The target was a universal stress protein from Bradyrhizobium, with this sequence: MELSIIQDYAIQARVAAVIGATVFDRVFSGVRFAETDGPLLYVYARDEQSSAEIEDDFSLLIADIASRILQRDVELVVVLPKVLQ

The starting design was a 67-residue minibinder: SSEEMKAEVRAIERAARRVLVRVGGSDPDFAERLKSLLDELLAEEDDDKHEEIIREILELIKEYLSQ

The site combined a largely hydrophobic stretch of the target's strands, including Y42, Y44, L76, V78, L80 and P81, with acidic residues: E48, E55 and D56 on a helix, D37 on a strand and E75 in a loop. Binder helix 1 offered R10 to target E48, R14 and R18 to target E55, and R22 to target E75. From binder helix 3, L58 lay against target Y42, K62 paired with target D37, and L65 met target P39, E75 and L76.

All structures and effects here were computed, with outcomes taken from interface scores rather than experiments. Each variant was built on, and compared with, the best design up to that point, called the parent sequence.

The first variant combined R18K in helix 1 with A31S in helix 2 and scored above the starting design. The arginine had made a salt bridge with target E55 and a hydrogen bond to the backbone of target V77, whereas lysine simply rested against E55. Position 31 had no lasting contact either way. The contacts did not explain the gain, and both edits were carried forward.

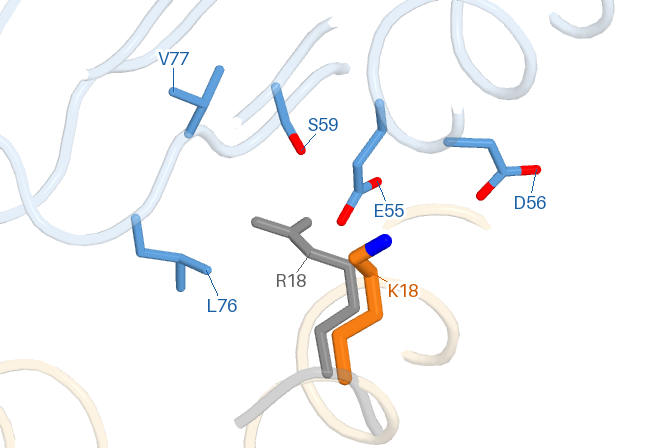
R18K beside target E55, D56, S59 and V77, with the old side chain in gray, the new one in orange and target residues in blue. These views use one predicted model apiece and draw its polar contacts as dashes; the discussion ignores those that don't recur across predictions.

With R10M in helix 1, computed binding went down sharply. Methionine gave up the salt bridge to target E48 and found no other partner, while binder R14 lost its hydrogen bond to target S51. A positive charge facing E48 therefore seemed to matter.

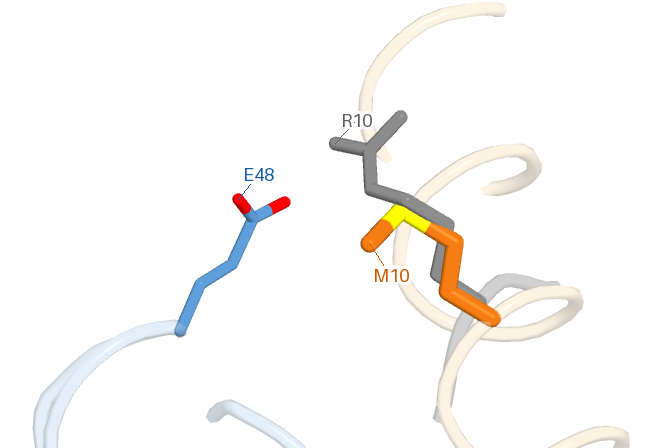
R10M and target E48.

The pairing of K18Y in helix 1 with K62H in helix 3 was far inferior by the score. K18 had touched target E55, and K62 had formed a salt bridge with target D37 while lying along P39 and L40. The variant could not be placed reliably on the target. Losing flexible cations beside acidic residues was a plausible cause, though the edits could not be judged separately.

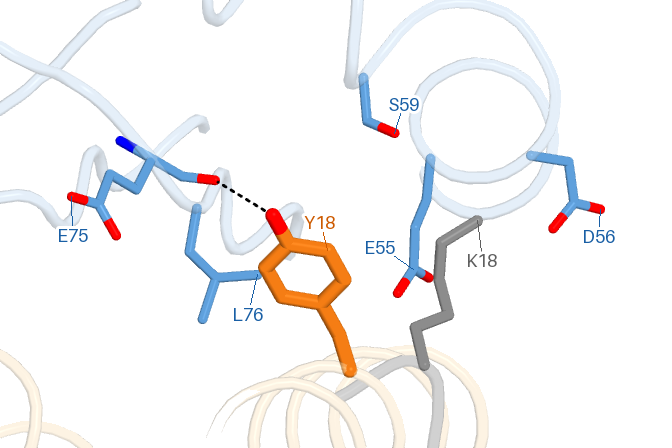
K18Y among target E55, D56, S59, E75 and L76.

L58W, in helix 3, was predicted to be very harmful. Leucine had sat against target Y42, and with tryptophan no dependable model of the complex emerged. Since both are hydrophobic, the size or shape of the indole was the likelier problem.

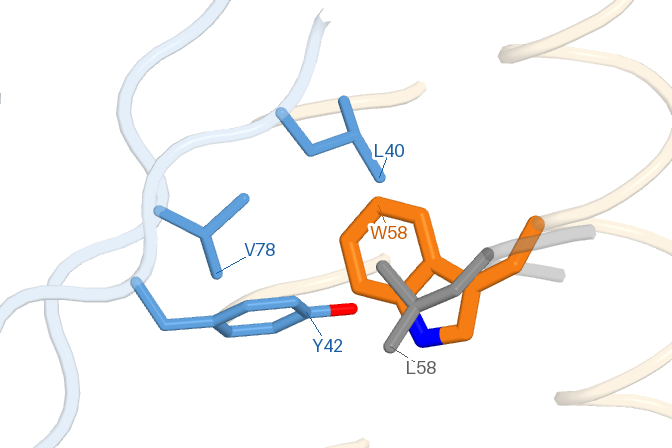
L58W near target L40, Y42 and V78.

R14E, in helix 1, scored far below the parent sequence. On the target, this arginine had covered A52, formed a salt bridge with E55, and hydrogen-bonded to S51 and the V79 backbone. The variant's binding mode was uncertain, but a shorter, negative side chain would be expected to lose that reach and repel E55.

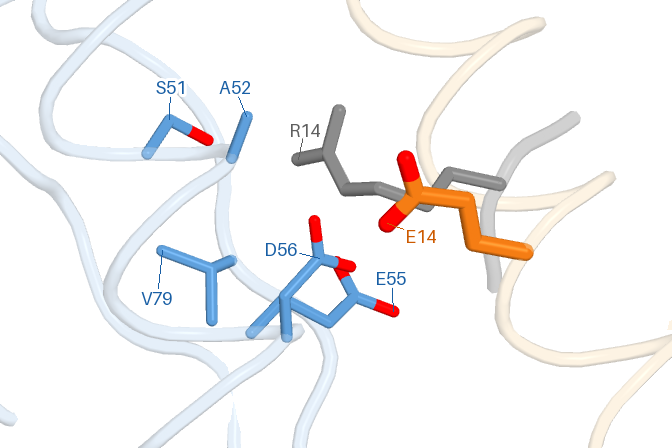
R14E with target S51, A52, E55, D56 and V79.

Making A7E and A16V together in helix 1 lowered computed binding greatly. Like alanine, the new glutamate touched target E48, but it brought like charges together, which probably cost more than a new contact between binder E8 and target L84 returned. Binder R14 also lost its packing against target E55. Position 16 stayed off the interface, although valine could have affected the binder's own fold.

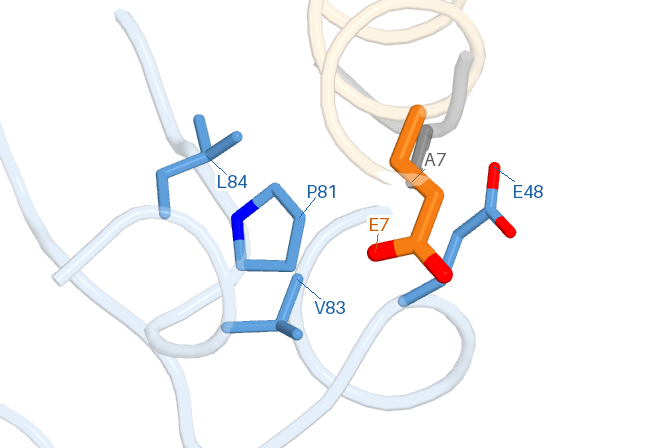
A7E beside target E48, P81, V83 and L84.

A variant carrying A7S in helix 1 and L58K in helix 3 also scored far lower. The original residues had made nonpolar contacts with target E48 and Y42, respectively, and their replacements could not be located with confidence. Putting a charge against the hydrophobic strand surface may have been costly, but the serine could have contributed too.

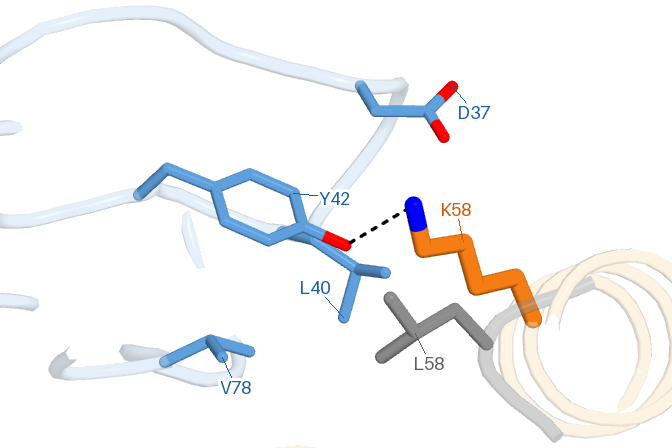
L58K near target D37, L40, Y42 and V78.

A7Q alone was superior by the score and joined the parent sequence. Glutamine kept the contact with target E48 and reached target P81, although binder A11 lost touch with target L80. It appeared to supply the length of glutamate without the repelling charge.

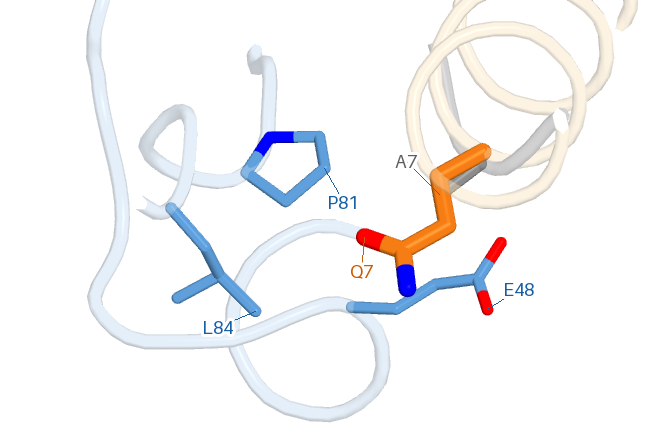
A7Q with target E48, P81 and L84.

I12V, in helix 1, was predicted to be harmful. Isoleucine had only grazed target V78 and L80, and valine, a carbon shorter, made no steady contact. Even that marginal hydrophobic contact may have been useful.

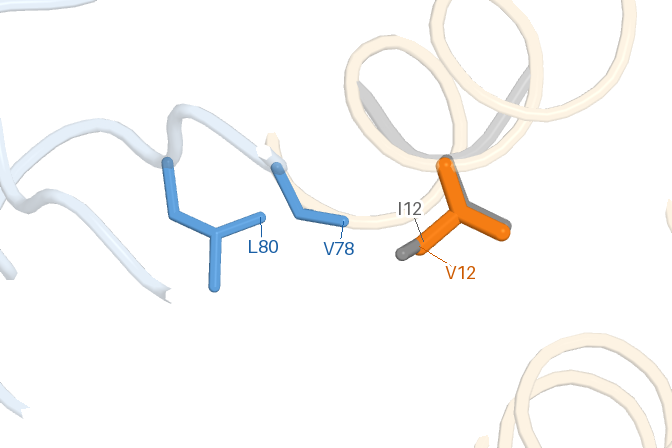
I12V opposite target V78 and L80.

When R10Y and R14N were introduced together in helix 1, computed binding fell steeply. The arginines had formed salt bridges with target E48 and E55, which neither neutral replacement could reproduce. No trustworthy arrangement of the complex was found. The result agreed with the earlier single edits at these positions, without showing which mattered more.

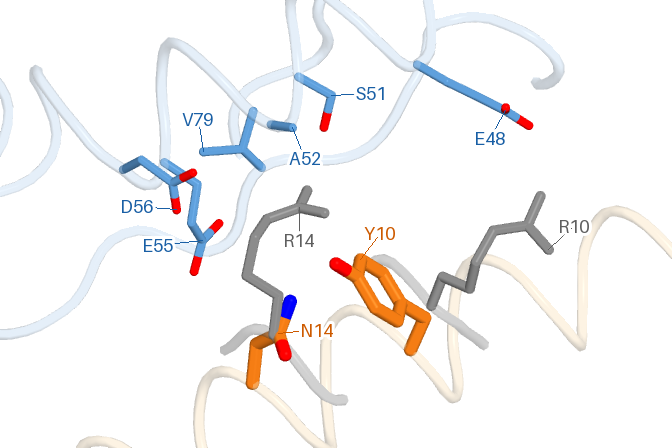
R10Y and R14N with target E48, S51, A52, E55 and V79.

E4I with R22L, at opposite ends of helix 1, scored below the parent sequence. Isoleucine lay against target V83 much as glutamate had. Leucine, however, lost both the salt bridge and the backbone hydrogen bond that R22 had made with target E75. That was the most visible change, though neither edit was tested alone.

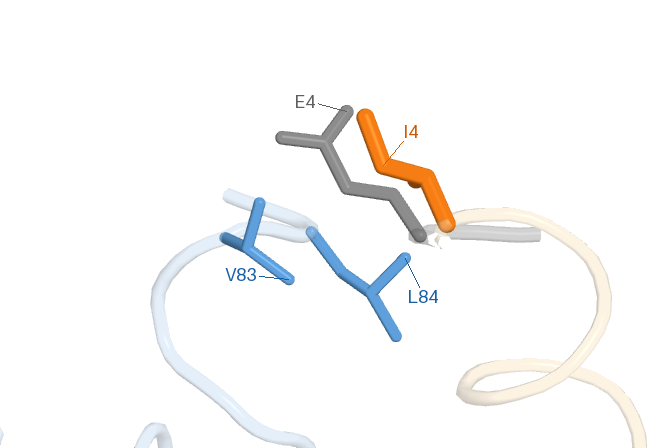
E4I beside target V83 and L84.

I12M proved far inferior by the score. The model no longer settled on a credible complex, a larger effect than isoleucine's light contact with target V78 and L80 could explain. Taken with I12V, this suggested that isoleucine's particular shape mattered, perhaps also for packing within the binder.

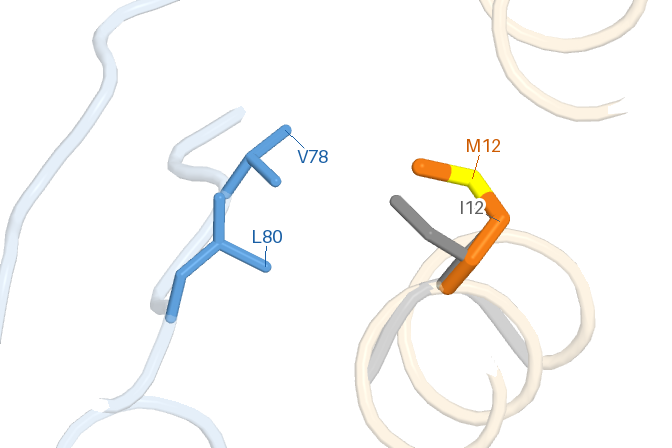
I12M with target V78 and L80.

E8W, in helix 1, was predicted to be helpful and was retained. Glutamate had had no stable partner, whereas tryptophan spread over target Y44, L80, P81 and V83 and hydrogen-bonded to the P81 backbone. Binder I12 now sat firmly against target L80, while binder Q7 gave up target P81. The indole seemed well suited to this patch, offering a broad nonpolar face and an NH for a backbone carbonyl.

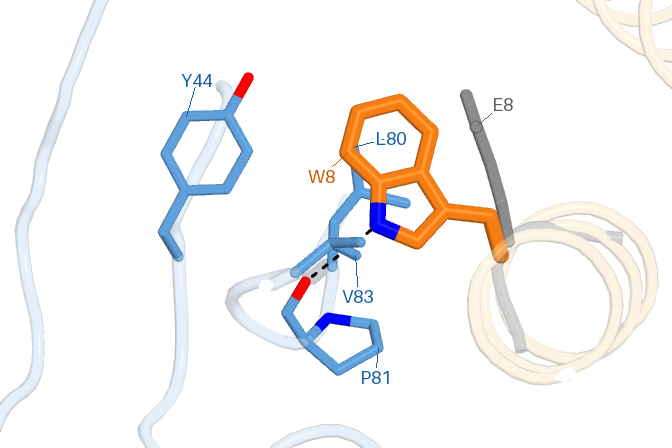
E8W among target Y44, L80, P81 and V83.

The helix 1 pair R10K and A15R scored far below the updated parent sequence. R10 had paired with target E48, and A15 had just brushed target E55, but the variant's placement was too uncertain to read new contacts. Lysine may have lacked the reach of arginine, or R15 may have crowded the nearby hydrophobic strand. Extra positive charge alone was evidently not enough.

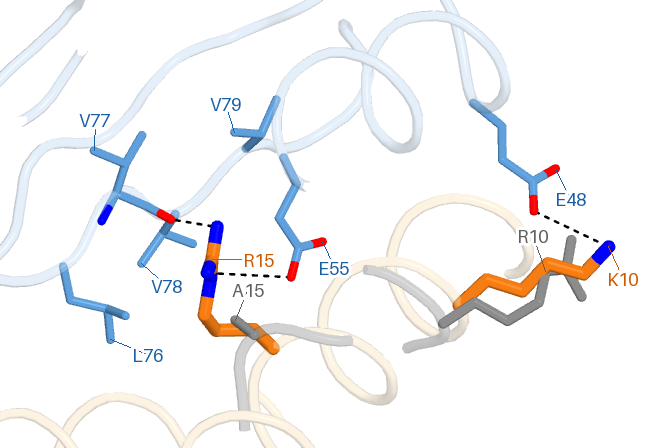
R10K and A15R with target E48, E55, L76 and V78.

With A15L in helix 1 and H50N in helix 3, computed binding went up, and both edits were kept. Leucine reached target L76 and V78, where alanine had only skimmed target E55. The polar contacts shifted as well: binder K18 gained a salt bridge to target E55 and a hydrogen bond to target S59, while binder R14 lost its E55 salt bridge and its hydrogen bonds to target S51 and V79. Binder E3 also came near the like-charged target E48. Better hydrophobic coverage was the likeliest benefit, since position 50 made no steady contact, but A15L was not isolated.

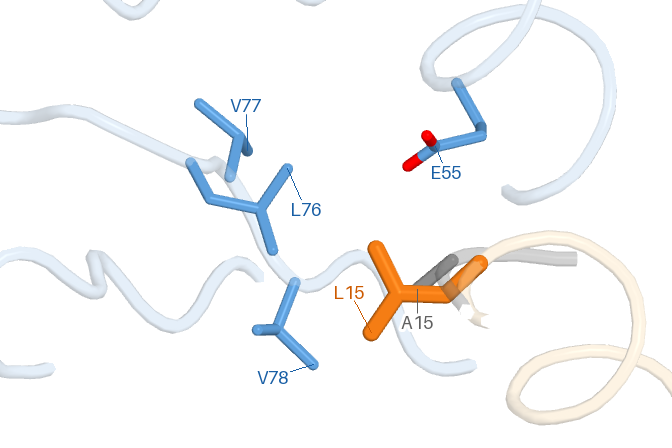
A15L beside target E55, L76, V77 and V78.

R14Q was predicted to be strongly harmful. Although R14 no longer formed a salt bridge, it still lay across target A52 and E55, and glutamine kept only a faint contact with E55. Binder W8 traded target Y44 for Y42 and lost its hydrogen bond to target P81. New contacts from binder A11 and L65 did not compensate. Arginine's length and charge may have helped to seat the whole helix.

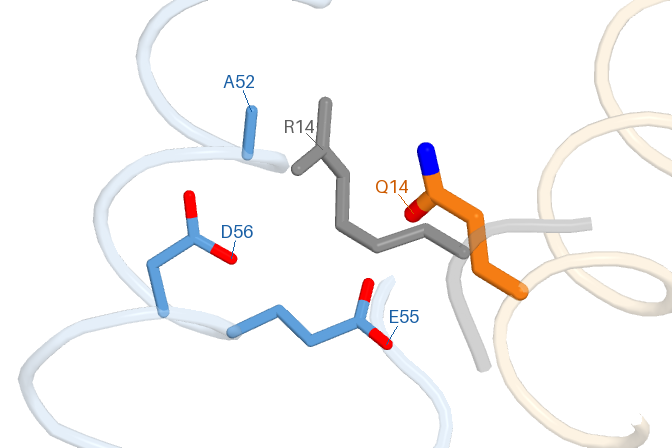
R14Q near target A52, E55 and D56.

R22N in helix 1 with L65Y in helix 3 scored about level with the parent sequence, which stayed unchanged. Asparagine lost the arginine's bonds to target E75. Tyrosine kept the leucine's contacts with target P39 and L76 and added E75, while binder K62 lost touch with P39. A gain may have offset a loss, or both edits may have been nearly harmless.

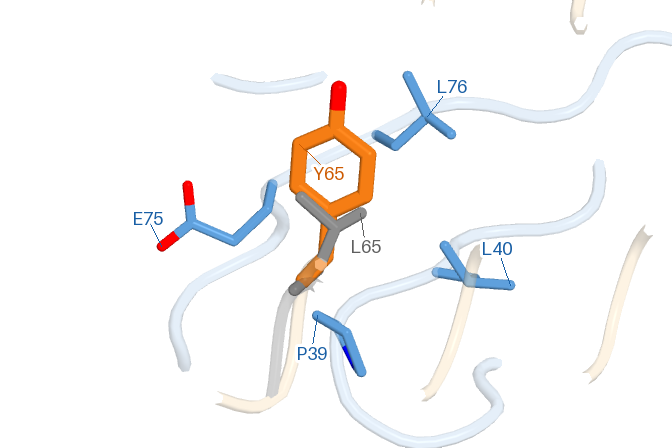
L65Y with target P39, L40, E75 and L76.

The combination of E4Y and Q7H, early in helix 1, was much inferior by the score. Tyrosine made less contact with target V83 than glutamate had. Histidine hydrogen-bonded to target E48 and touched target P81, and binder R14 gained salt bridges to target E48 and E55. Against those gains, binder W8 again lost target Y44 and its hydrogen bond to P81, hinting that the tryptophan's seating counted for more than the added polar contacts.

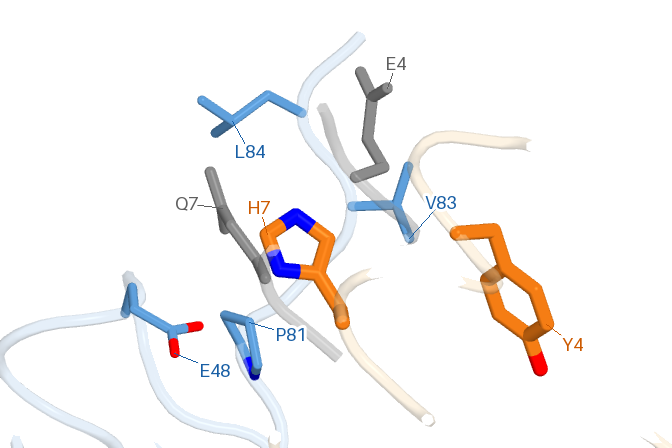
E4Y and Q7H beside target E48, P81, V83 and L84.

V19W, in helix 1, sent computed binding far down. Tryptophan met target L76 as valine had, but binder L15 lost target V78, binder R14 came off target E55, and binder K18 lost its hydrogen bond to target S59. The bulky ring probably displaced its neighbours, and new contacts, including a salt bridge from K18 to target D56, did not make up for it.

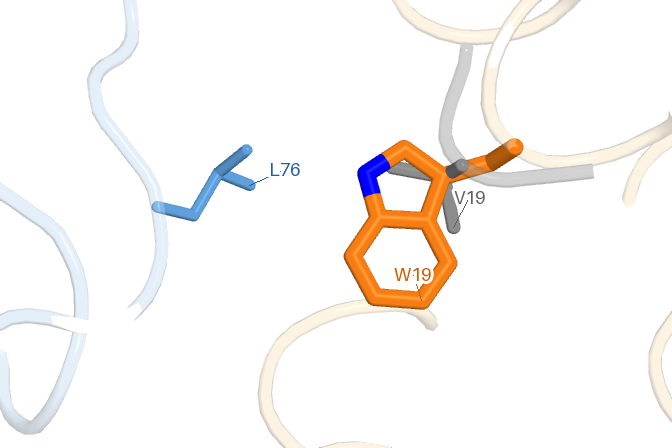
V19W and target L76.

The best design overall carried A7Q, E8W, A15L, R18K, A31S and H50N. It scored far above the starting design, and its interface was predicted with confidence.

Its sequence was: SSEEMKQWVRAIERLARKVLVRVGGSDPDFSERLKSLLDELLAEEDDDKNEEIIREILELIKEYLSQ

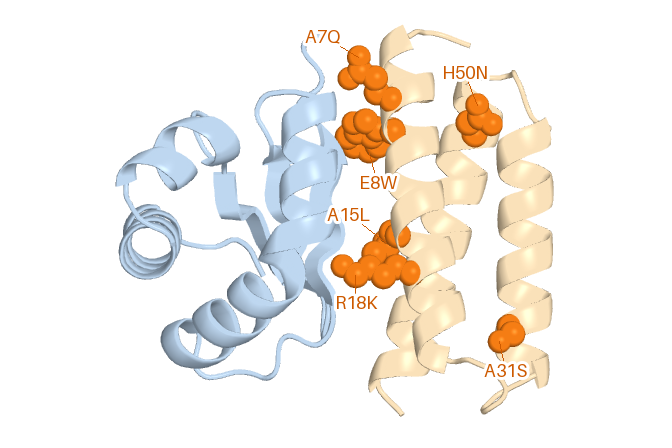
The whole final complex, with the target in pale blue, the binder in pale orange and side chains that differ from the start as orange spheres.

The predictions favored a binder whose first helix covered the target's hydrophobic strands with side chains of well-matched size. That meant tryptophan at position 8 for the patch around target Y44 and P81, isoleucine at 12 for target L80, leucine at 15 for target L76 and V78, and a compact valine at 19. In helix 3, leucine at 58 covered target Y42 and V78, while position 65 accepted leucine or, alongside R22N, tyrosine.

Around that core, they favored long basic side chains facing the target's acids: R10 at target E48, R14 and K18 at target E55, and K62 at target D37. The evidence was firmest for binder R10 and R14, which were each edited alone, whereas R22 at target E75 was dispensable in the company of L65Y. Neutral glutamine suited binder position 7. The things to avoid, by these predictions, were acids at binder positions 7 and 14, loss of arginine at 10 or 14, tryptophan at 19 or 58, valine or methionine at 12, and nearby changes that unseated W8.